Designing a nanobody against a DUF4833 domain protein

A tryptophan, flanked by a phenylalanine and a leucine on one loop, marks this site on a DUF4833 domain-containing protein from Bacteroidota. Nearby lie a hydrophobic helix face and a polar patch with arginines and glutamates. Every structure and change in binding described here is predicted, not measured.

Target: MNFLLSIWLVTMAMAPVREAPKAEPCECTIGNQFPTPPKDQGSLFYIQRTPNTNTIMYDVNLDRGVPNEEEPVRVYWLRYGENGQKEDLSYIQRHYAYGIKSRKLENNTFELRFVSYKKLPFYLSRSARDNRYHILATVNGKQIEVSRVFLQIEGGSFWLPNVVCAQVKGVDPVSGKEVIQSFKP

Starting nanobody: QVQLVESGGGLVQAGGSLRLSCTASGYIFRRSLMAWYRQAPGKERELVAAIFPNGHTIYADSVKGRFTISRDNTKNTVSLQMDSLKPEDTAVYYCNADPDPEVDTPNRQFWGQGTQVTVSS

Predicted structure:
Amino acid sequence: MNFLLSIWLVTMAMAPVREAPKAEPCECTIGNQFPTPPKDQGSLFYIQRTPNTNTIMYDVNLDRGVPNEEEPVRVYWLRYGENGQKEDLSYIQRHYAYGIKSRKLENNTFELRFVSYKKLPFYLSRSARDNRYHILATVNGKQIEVSRVFLQIEGGSFWLPNVVCAQVKGVDPVSGKEVIQSFKP
Amino acid sequence: QVQLVESGGGLVQAGGSLRLSCTASGYIFRRSLMAWYRQAPGKERELVAAIFPNGHTIYADSVKGRFTISRDNTKNTVSLQMDSLKPEDTAVYYCNADPDPEVDTPNRQFWGQGTQVTVSS
């Protein structure tokens, strides 16, 4: 089921999406062609996917030092497949593909979900260790401070991609060691 | 270059119908997500309806059941049938083409000039 189409079809069926069972394992094929985006104080994570190097950036949107309640995460393109320029998401890309649905929790913490894949909750919170905001997710039972999501797409089209594997990369928030987990969406 | 030419706007009484049409230049249409957006004075532009190359459709909640988007790939035309029109449907309606970026086109979206729809009470 394609990442964009799958989520759209599930929401059209109006069936509630509950916390799903653990996803099936997979082994993503990534290659070494993807650039590493610049990282600054507000950077959270980014998404890359086949077949091109265009990258979707996720930055914390701070309003006087705390995340904006209506839009805690700012999402935009870096168009590495062209000139690397920053570009806003289109309406459809924001609301049906790469956008974030948020729910504020206590202490300026947010529960987040991709509009196009609601089975994986992730959390925006500030770490006392470095006083920076991070994204935490649990994938295959492992907690990850997320830095990169990679989508292996085989077939379909940009609007109806066939996502065969998703990889979440980051660090263990306690040990700081690299963690990589993959699943079939 | 891609050009989008809109027609069919006008003044109509509440409860009435209008049909908007948009014709696109040929090479981009078949691969594009085609859409209608609208913008009322003082408001942000909002999606009304979209139709994918494979025929799947999206509608804003406010127009579901009243509006129908369709495409004719032979005539490179996207249409919006608007029934049971309400005064809150009053806006400038814009045709939009969003081509598949996998073909690496430099302009992601194309916009028509807009056509006014006015629904009187």
């Amino acid at each position: 089921m394609n990442f964009l189409l799958s989520i759209w079809l599930v929401t059209m069926a109006m069936a509630p999406v509950r916390e799903a069972p653990k996803a099936e394992p997979c082994e993503c094929t990534i290659g070494n062609q993807f650039p590493t985006p610049p990282k600054d104080q507000g950077s959270l994570f980014y998404i890359q996917r086949t077949p091109n190097t265009n990258t979707i950036m996720y930055d914390v949107n701070l309003d006087r030092g705390v995340p904006n309640e209506e839009e805690p995460v700012r999402v935009y393109w870096l168009r590495y497949g062209e000139n690397g320029q920053k570009e806003d998401l289109s309406y459809i890309q924001r609301h049906y593909a790469y956008g974030i649905k948020s729910r504020k929790l206590e202490n300026n913490t947010f529960e987040l979900r991709f509009v196009s894949y609601k089975k994986l909750p992730f959390y925006l919170s500030r770490s006392a260790r470095d006083n920076r905001y991070h994204i935490l997710a649990t994938v295959n039972g492992k907690q990850i401070e997320v830095s990169r999501v990679f989508l292996q797409i085989e077939g379909g089209s940009f609007w109806l991609p066939n996502v065969v594997c998703a990889q979440v990369k980051g660090v263990d928030p306690v040990s700081g060691k690299e963690v990589i987990q993959s699943f079939k969406p | 270059q891609v050009q989008l030419v809109e027609s069919g706007g006008g003044l109509v009484q509440a409860g009435g119908s209008l049909r908007l049409s948009c014709t696109a230049s040929g090479y981009i249409f078949r691969r594009s997500l085609m859409a209608w957006y609208r913008q009322a004075p003082g408001k942000e532009r909002e999606l009304v309806a979209a139709i994918f190359p494979n025929g799947h459709t999206i509608y804003a909640d406010s127009v579901k059941g009243r509006f129908t988007i369709s495409r004719d790939n032979t005539k490179n035309t996207v249409s919006l049938q608007m029934d049971s029109l309400k005064p809150e449907d009053t806006a400038v309606y814009y045709c939009n083409a969003d081509p598949d970026p996998e073909v690496d086109t430099p302009n992601r979206q194309f916009w028509g000039q807009g056509t006014q729809v006015t629904v009187s009470s």

Residues are numbered sequentially along each chain, not by an antibody scheme. Each variant mutates the best design so far and is compared with it.

1. How would D100S change engagement with the target? The binder's Asp100, in CDR3, only grazes target Phe158. Predicted engagement weakens. Serine keeps that light touch, but binder Glu102 leaves target Pro51, so the aspartate may help shape the loop.

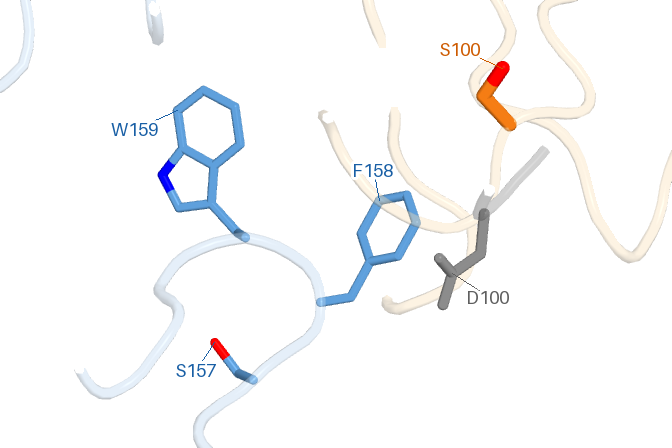
D100S beside target Ser157, Phe158 and Trp159, with the old side chain gray, the new one orange and target residues blue. In every panel, a dashed line is a polar contact in that particular model; a bond that most other predictions lack is treated as absent in the text.

2. Does binding survive D100T and R108F intact? Asp100 grazes target Phe158, while CDR3's Arg108 lies against target Arg79, despite their like charges, and forms a salt bridge with Glu82. No, predicted binding weakens greatly. No reliable pose emerges. Both mutations remove a charge, and their effects cannot be separated.

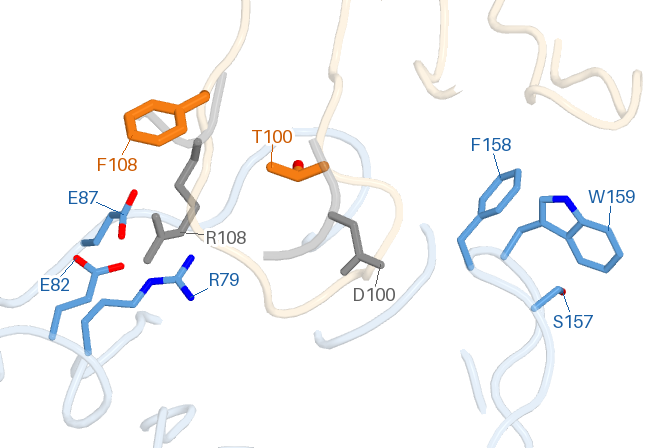
D100T and R108F with target Arg79, Glu82, Glu87 and Ser157 to Trp159.

3. What is the expected effect of E102D and T105K? In CDR3, Glu102 rests on target Pro51 and Thr105 brushes target Glu82. They are expected to enhance binding, and both are kept. Asp102 forms a salt bridge with target Arg49 and hydrogen-bonds to Asn52, while Lys105 only skims Gly81 and Glu82. Binder Pro101 gains a backbone hydrogen bond to target Arg79. The shorter acid plausibly fits this polar spot better, though neither mutation is tried alone.

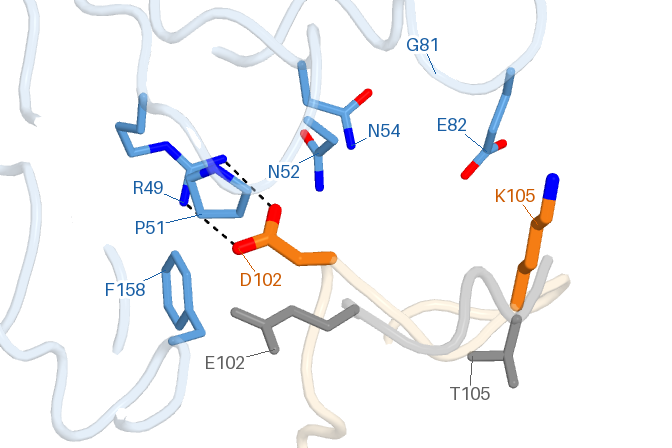
E102D and T105K with target Arg49, Pro51, Asn52, Gly81 and Glu82.

4. After R31S and P53F, does the nanobody bind more or less avidly? CDR1's Arg31 brushes target Trp159, and CDR2's Pro53 sits against it. Less avidly, the prediction suggests. Neither new residue holds a contact, and binder Asn54 leaves target Leu160. Phenylalanine may be too bulky to replace proline, but the serine could also contribute.

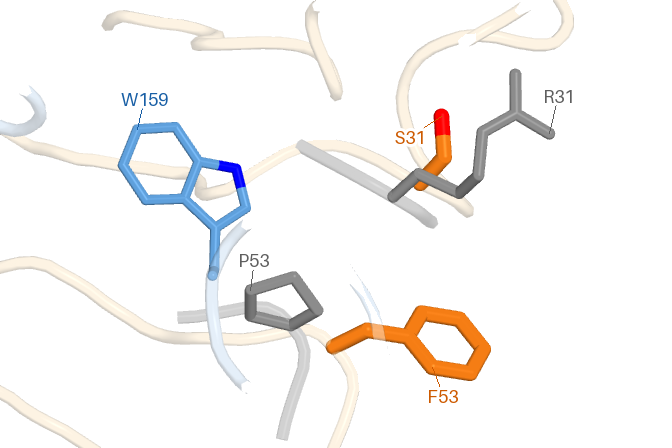
R31S and P53F near target Trp159.

5. Would D100F make a stronger or weaker binder? Asp100 lightly touches target Ser157, Phe158 and Trp159. Much weaker, by prediction. The variant has no dependable pose. Despite the aromatic neighbors, a large ring here may crowd the interface or distort CDR3.

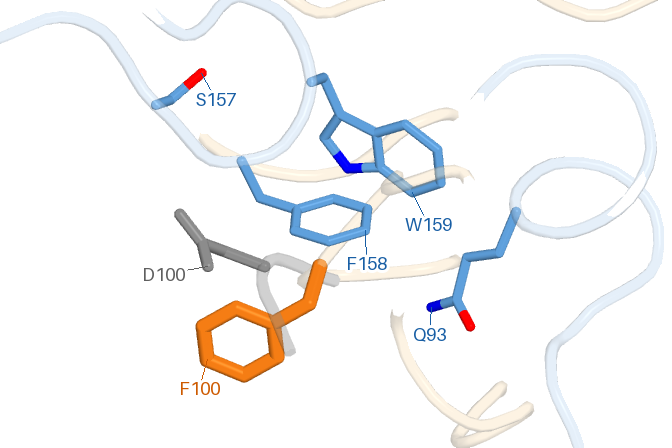
D100F laid onto the earlier design's pose, with target Gln93, Ser157, Phe158 and Trp159.

6. How does P99L change affinity? Pro99, in CDR3, makes only glancing contact with target Trp159. It raises predicted affinity, and Leu99 is carried forward. The leucine has no lasting target contact, but binder Asp104 gains a hydrogen bond to target Asn54 and a salt bridge with Arg79, while Asp102 loses its backbone bond to Asn52. Removing the rigid proline may let the loop settle differently.

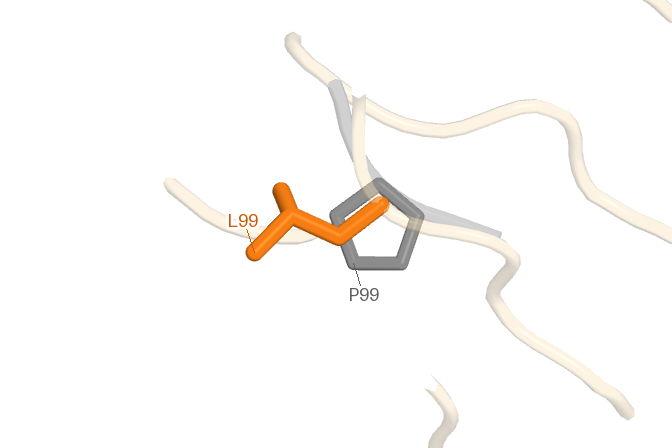
P99L, with no target residue close enough to be drawn.

7. How would R31W change engagement? Arg31 just reaches target Trp159. Computed engagement weakens. The new tryptophan merely skims target Ser157 and Trp159, and binder Asp104 loses its salt bridge to Arg79. The ring apparently adds bulk without useful packing.

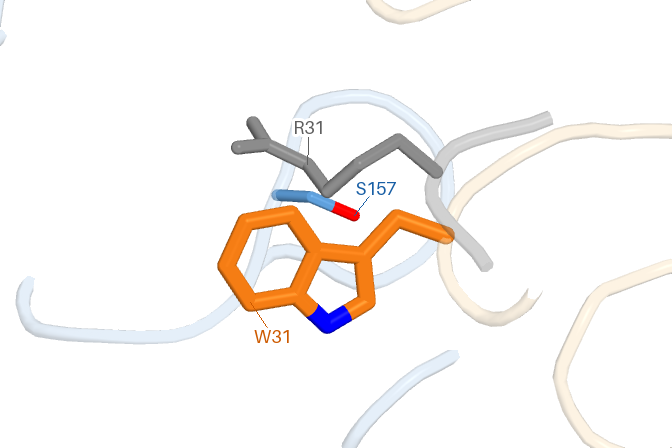
R31W near target Ser157, with the old binder laid onto the new pose.

8. Does binding survive D104R intact? CDR3's Asp104 bonds with target Asn54 and Arg79 and lies against Gly81 and the like-charged Glu82. Yes, predicted binding is about the same, and Asp104 stays. Arginine hydrogen-bonds to the backbone of target Gly81, and binder Asp100 settles against Phe158. With both charges nearby, this position may accept either polar partner.

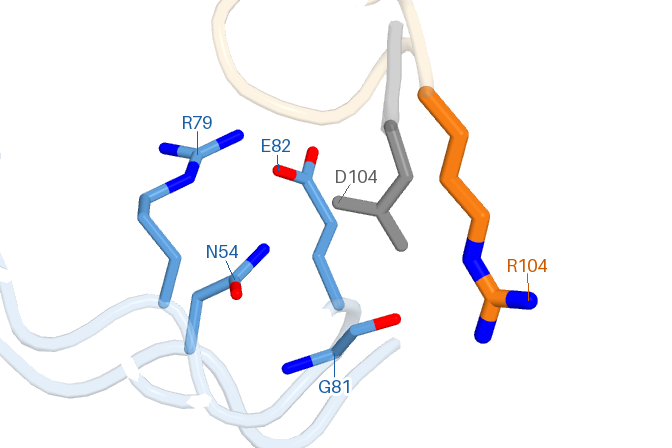
D104R with target Asn54, Arg79, Gly81 and Glu82.

9. What is the expected effect of D104W? It replaces the same aspartate, partner to target Asn54 and Arg79. It is expected to diminish binding. Tryptophan finds no stable contact, so unlike arginine it seems to offer nothing in exchange for the lost polar bonds.

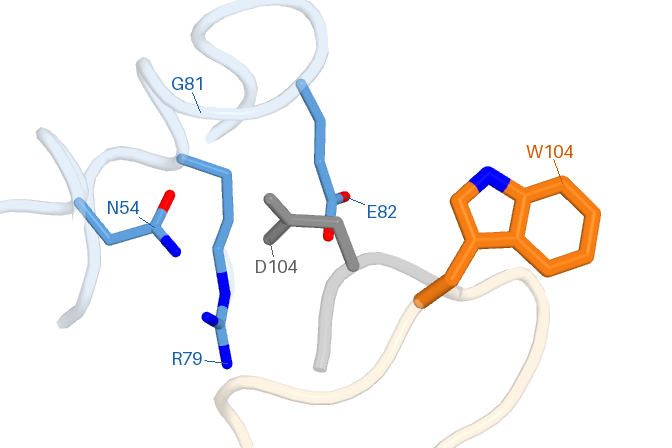
D104W with target Asn54, Arg79, Gly81 and Glu82.

10. After D100E, does the nanobody bind more or less avidly? Asp100 grazes target Phe158 and Trp159. Far less avidly, as modelled. Glutamate presses against Phe158, but binder Asp102 loses its hydrogen bond to target Asn52, and binder Asn54 leaves Leu160. Charge alone seems insufficient, as does small size in the serine variant; the loop may need aspartate's particular geometry.

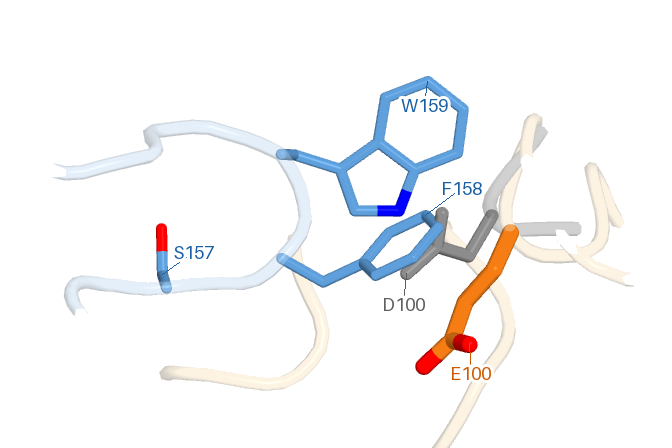
D100E beside target Ser157, Phe158 and Trp159.

11. Would R108E make a stronger or weaker binder? Arg108 lies along target Arg79 and forms salt bridges with Glu82 and Glu87. Weaker, by prediction. Glu108 holds no contact and binder Asp104 loses its bonds to target Asn54 and Arg79, although binder Asn107 gains a hydrogen bond to Gln93. The target's glutamates probably repel the new acid.

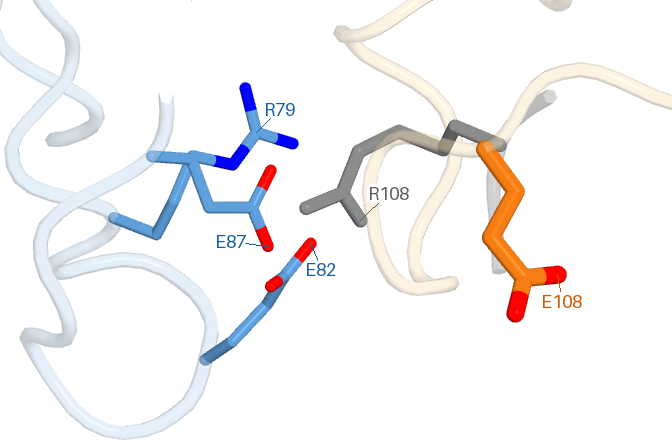
R108E with target Arg79, Glu82 and Glu87.

12. How does F52I change affinity? Phe52, in CDR2, rests against target Trp159. It raises predicted affinity, and Ile52 joins the best design so far. Isoleucine contacts both Trp159 and Leu160. Binder His56 replaces Asn54 against Leu160, and Asp100 replaces Asp98 against Trp159. A smaller, branched side chain probably lets the target loop nest more snugly.

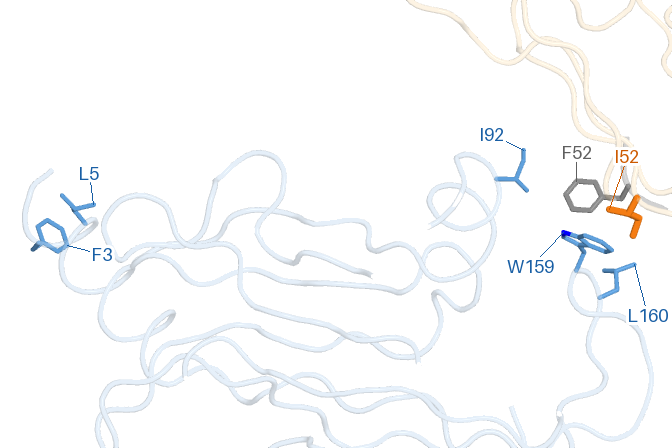
F52I with target Ile92, Trp159 and Leu160.

13. How would I52Y and D104P change engagement? Ile52 contacts target Trp159 and Leu160, and Asp104 bonds with target Asn54 and Arg79. Predicted engagement weakens sharply. Tyrosine keeps both neighbors, but binder His56 leaves Leu160 and Asp100 leaves Trp159, while Pro104 loses touch with the target. The returning ring and the lost polar bonds could both contribute.

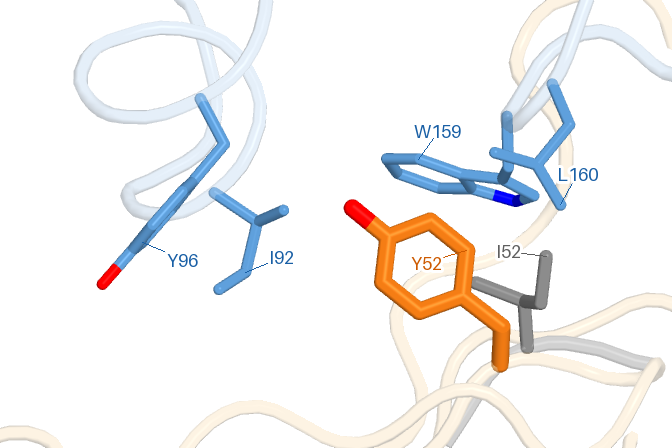
I52Y with target Ile92, Tyr96, Trp159 and Leu160.

14. Does binding survive D102H intact? Asp102 has a salt bridge with target Arg49 and a hydrogen bond to Asn52. No, computed binding weakens greatly. Histidine leans on target Pro51, Asn52 and Phe158 but makes neither bond, suggesting that packing cannot replace a well-placed carboxylate.

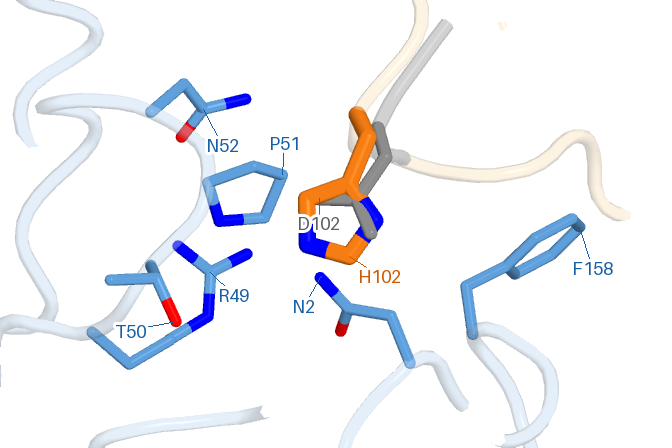
D102H with target Arg49, Pro51, Asn52 and Phe158, the old binder laid onto the new pose.

15. What is the expected effect of L33V and D104P? CDR1's Leu33 touches target Ile92 and Trp159, and Asp104 bonds with target Asn54 and Arg79. They are expected to diminish binding. Valine keeps both neighbors, but proline only rests on target Glu82, and binder Ile52 shifts from Trp159 and Leu160 to Tyr96. Lost polar bonds or altered packing could be responsible.

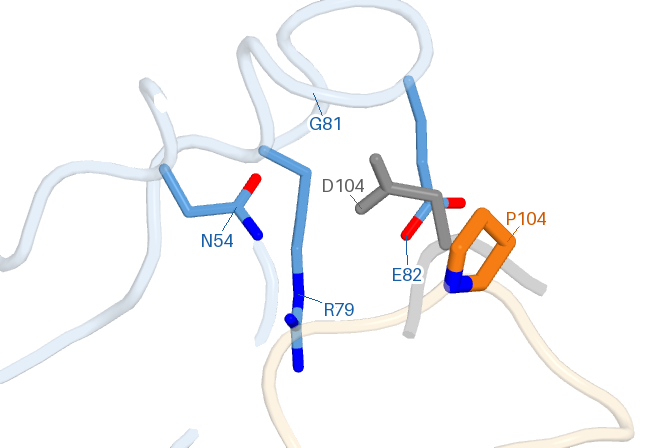
D104P with target Asn54, Arg79, Gly81 and Glu82.

16. After L33V alone, does the nanobody bind more or less avidly? Again, Leu33 touches target Ile92 and Trp159. Apparently neither: predicted binding is about unchanged, and Leu33 stays. Valine keeps both contacts, though binder Ile52 and His56 leave Leu160. This points to D104P as the main cost in the previous variant.

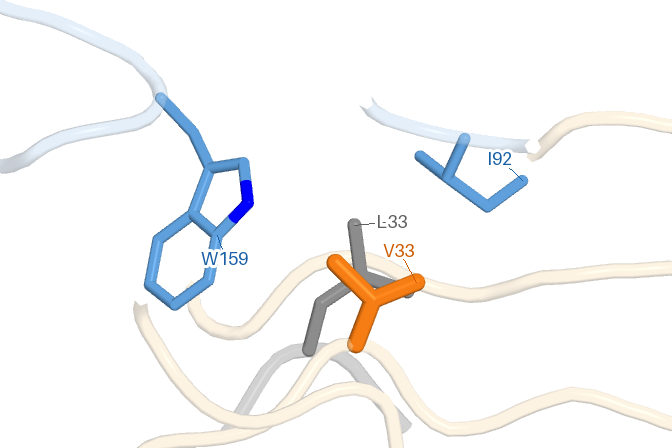
L33V with target Ile92 and Trp159.

The best design overall carries F52I, P99L, E102D and T105K. It is predicted to bind far better than the starting nanobody, with a confidently modelled interface.

Final nanobody: QVQLVESGGGLVQAGGSLRLSCTASGYIFRRSLMAWYRQAPGKERELVAAIIPNGHTIYADSVKGRFTISRDNTKNTVSLQMDSLKPEDTAVYYCNADLDPDVDKPNRQFWGQGTQVTVSS

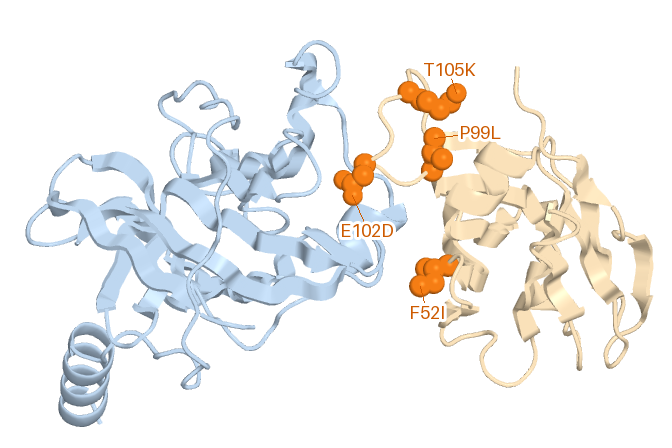
The final complex, with the target pale blue, the binder pale orange and side chains that differ from the start as orange spheres.

On the hydrophobic side of this site, the predictions favor moderately sized nonpolar side chains around target Trp159 and Leu160: leucine or valine at binder position 33, isoleucine rather than an aromatic at 52, and probably proline at 53. Binder Tyr37, Leu47 and Ile58, never varied, cover the helix face of Tyr91, Ile92 and Tyr96.

On the polar side, they favor Asp102 facing target Arg49 and Asn52, Arg108 facing Glu82 and Glu87, and aspartate or arginine at 104, near Arg79 and Gly81. Within CDR3 they also favor Asp100, and leucine over proline at 99, perhaps for loop shape. They count against tryptophan at 31 or 104, proline at 104, histidine at 102, glutamate at 108, and every replacement tried for Asp100.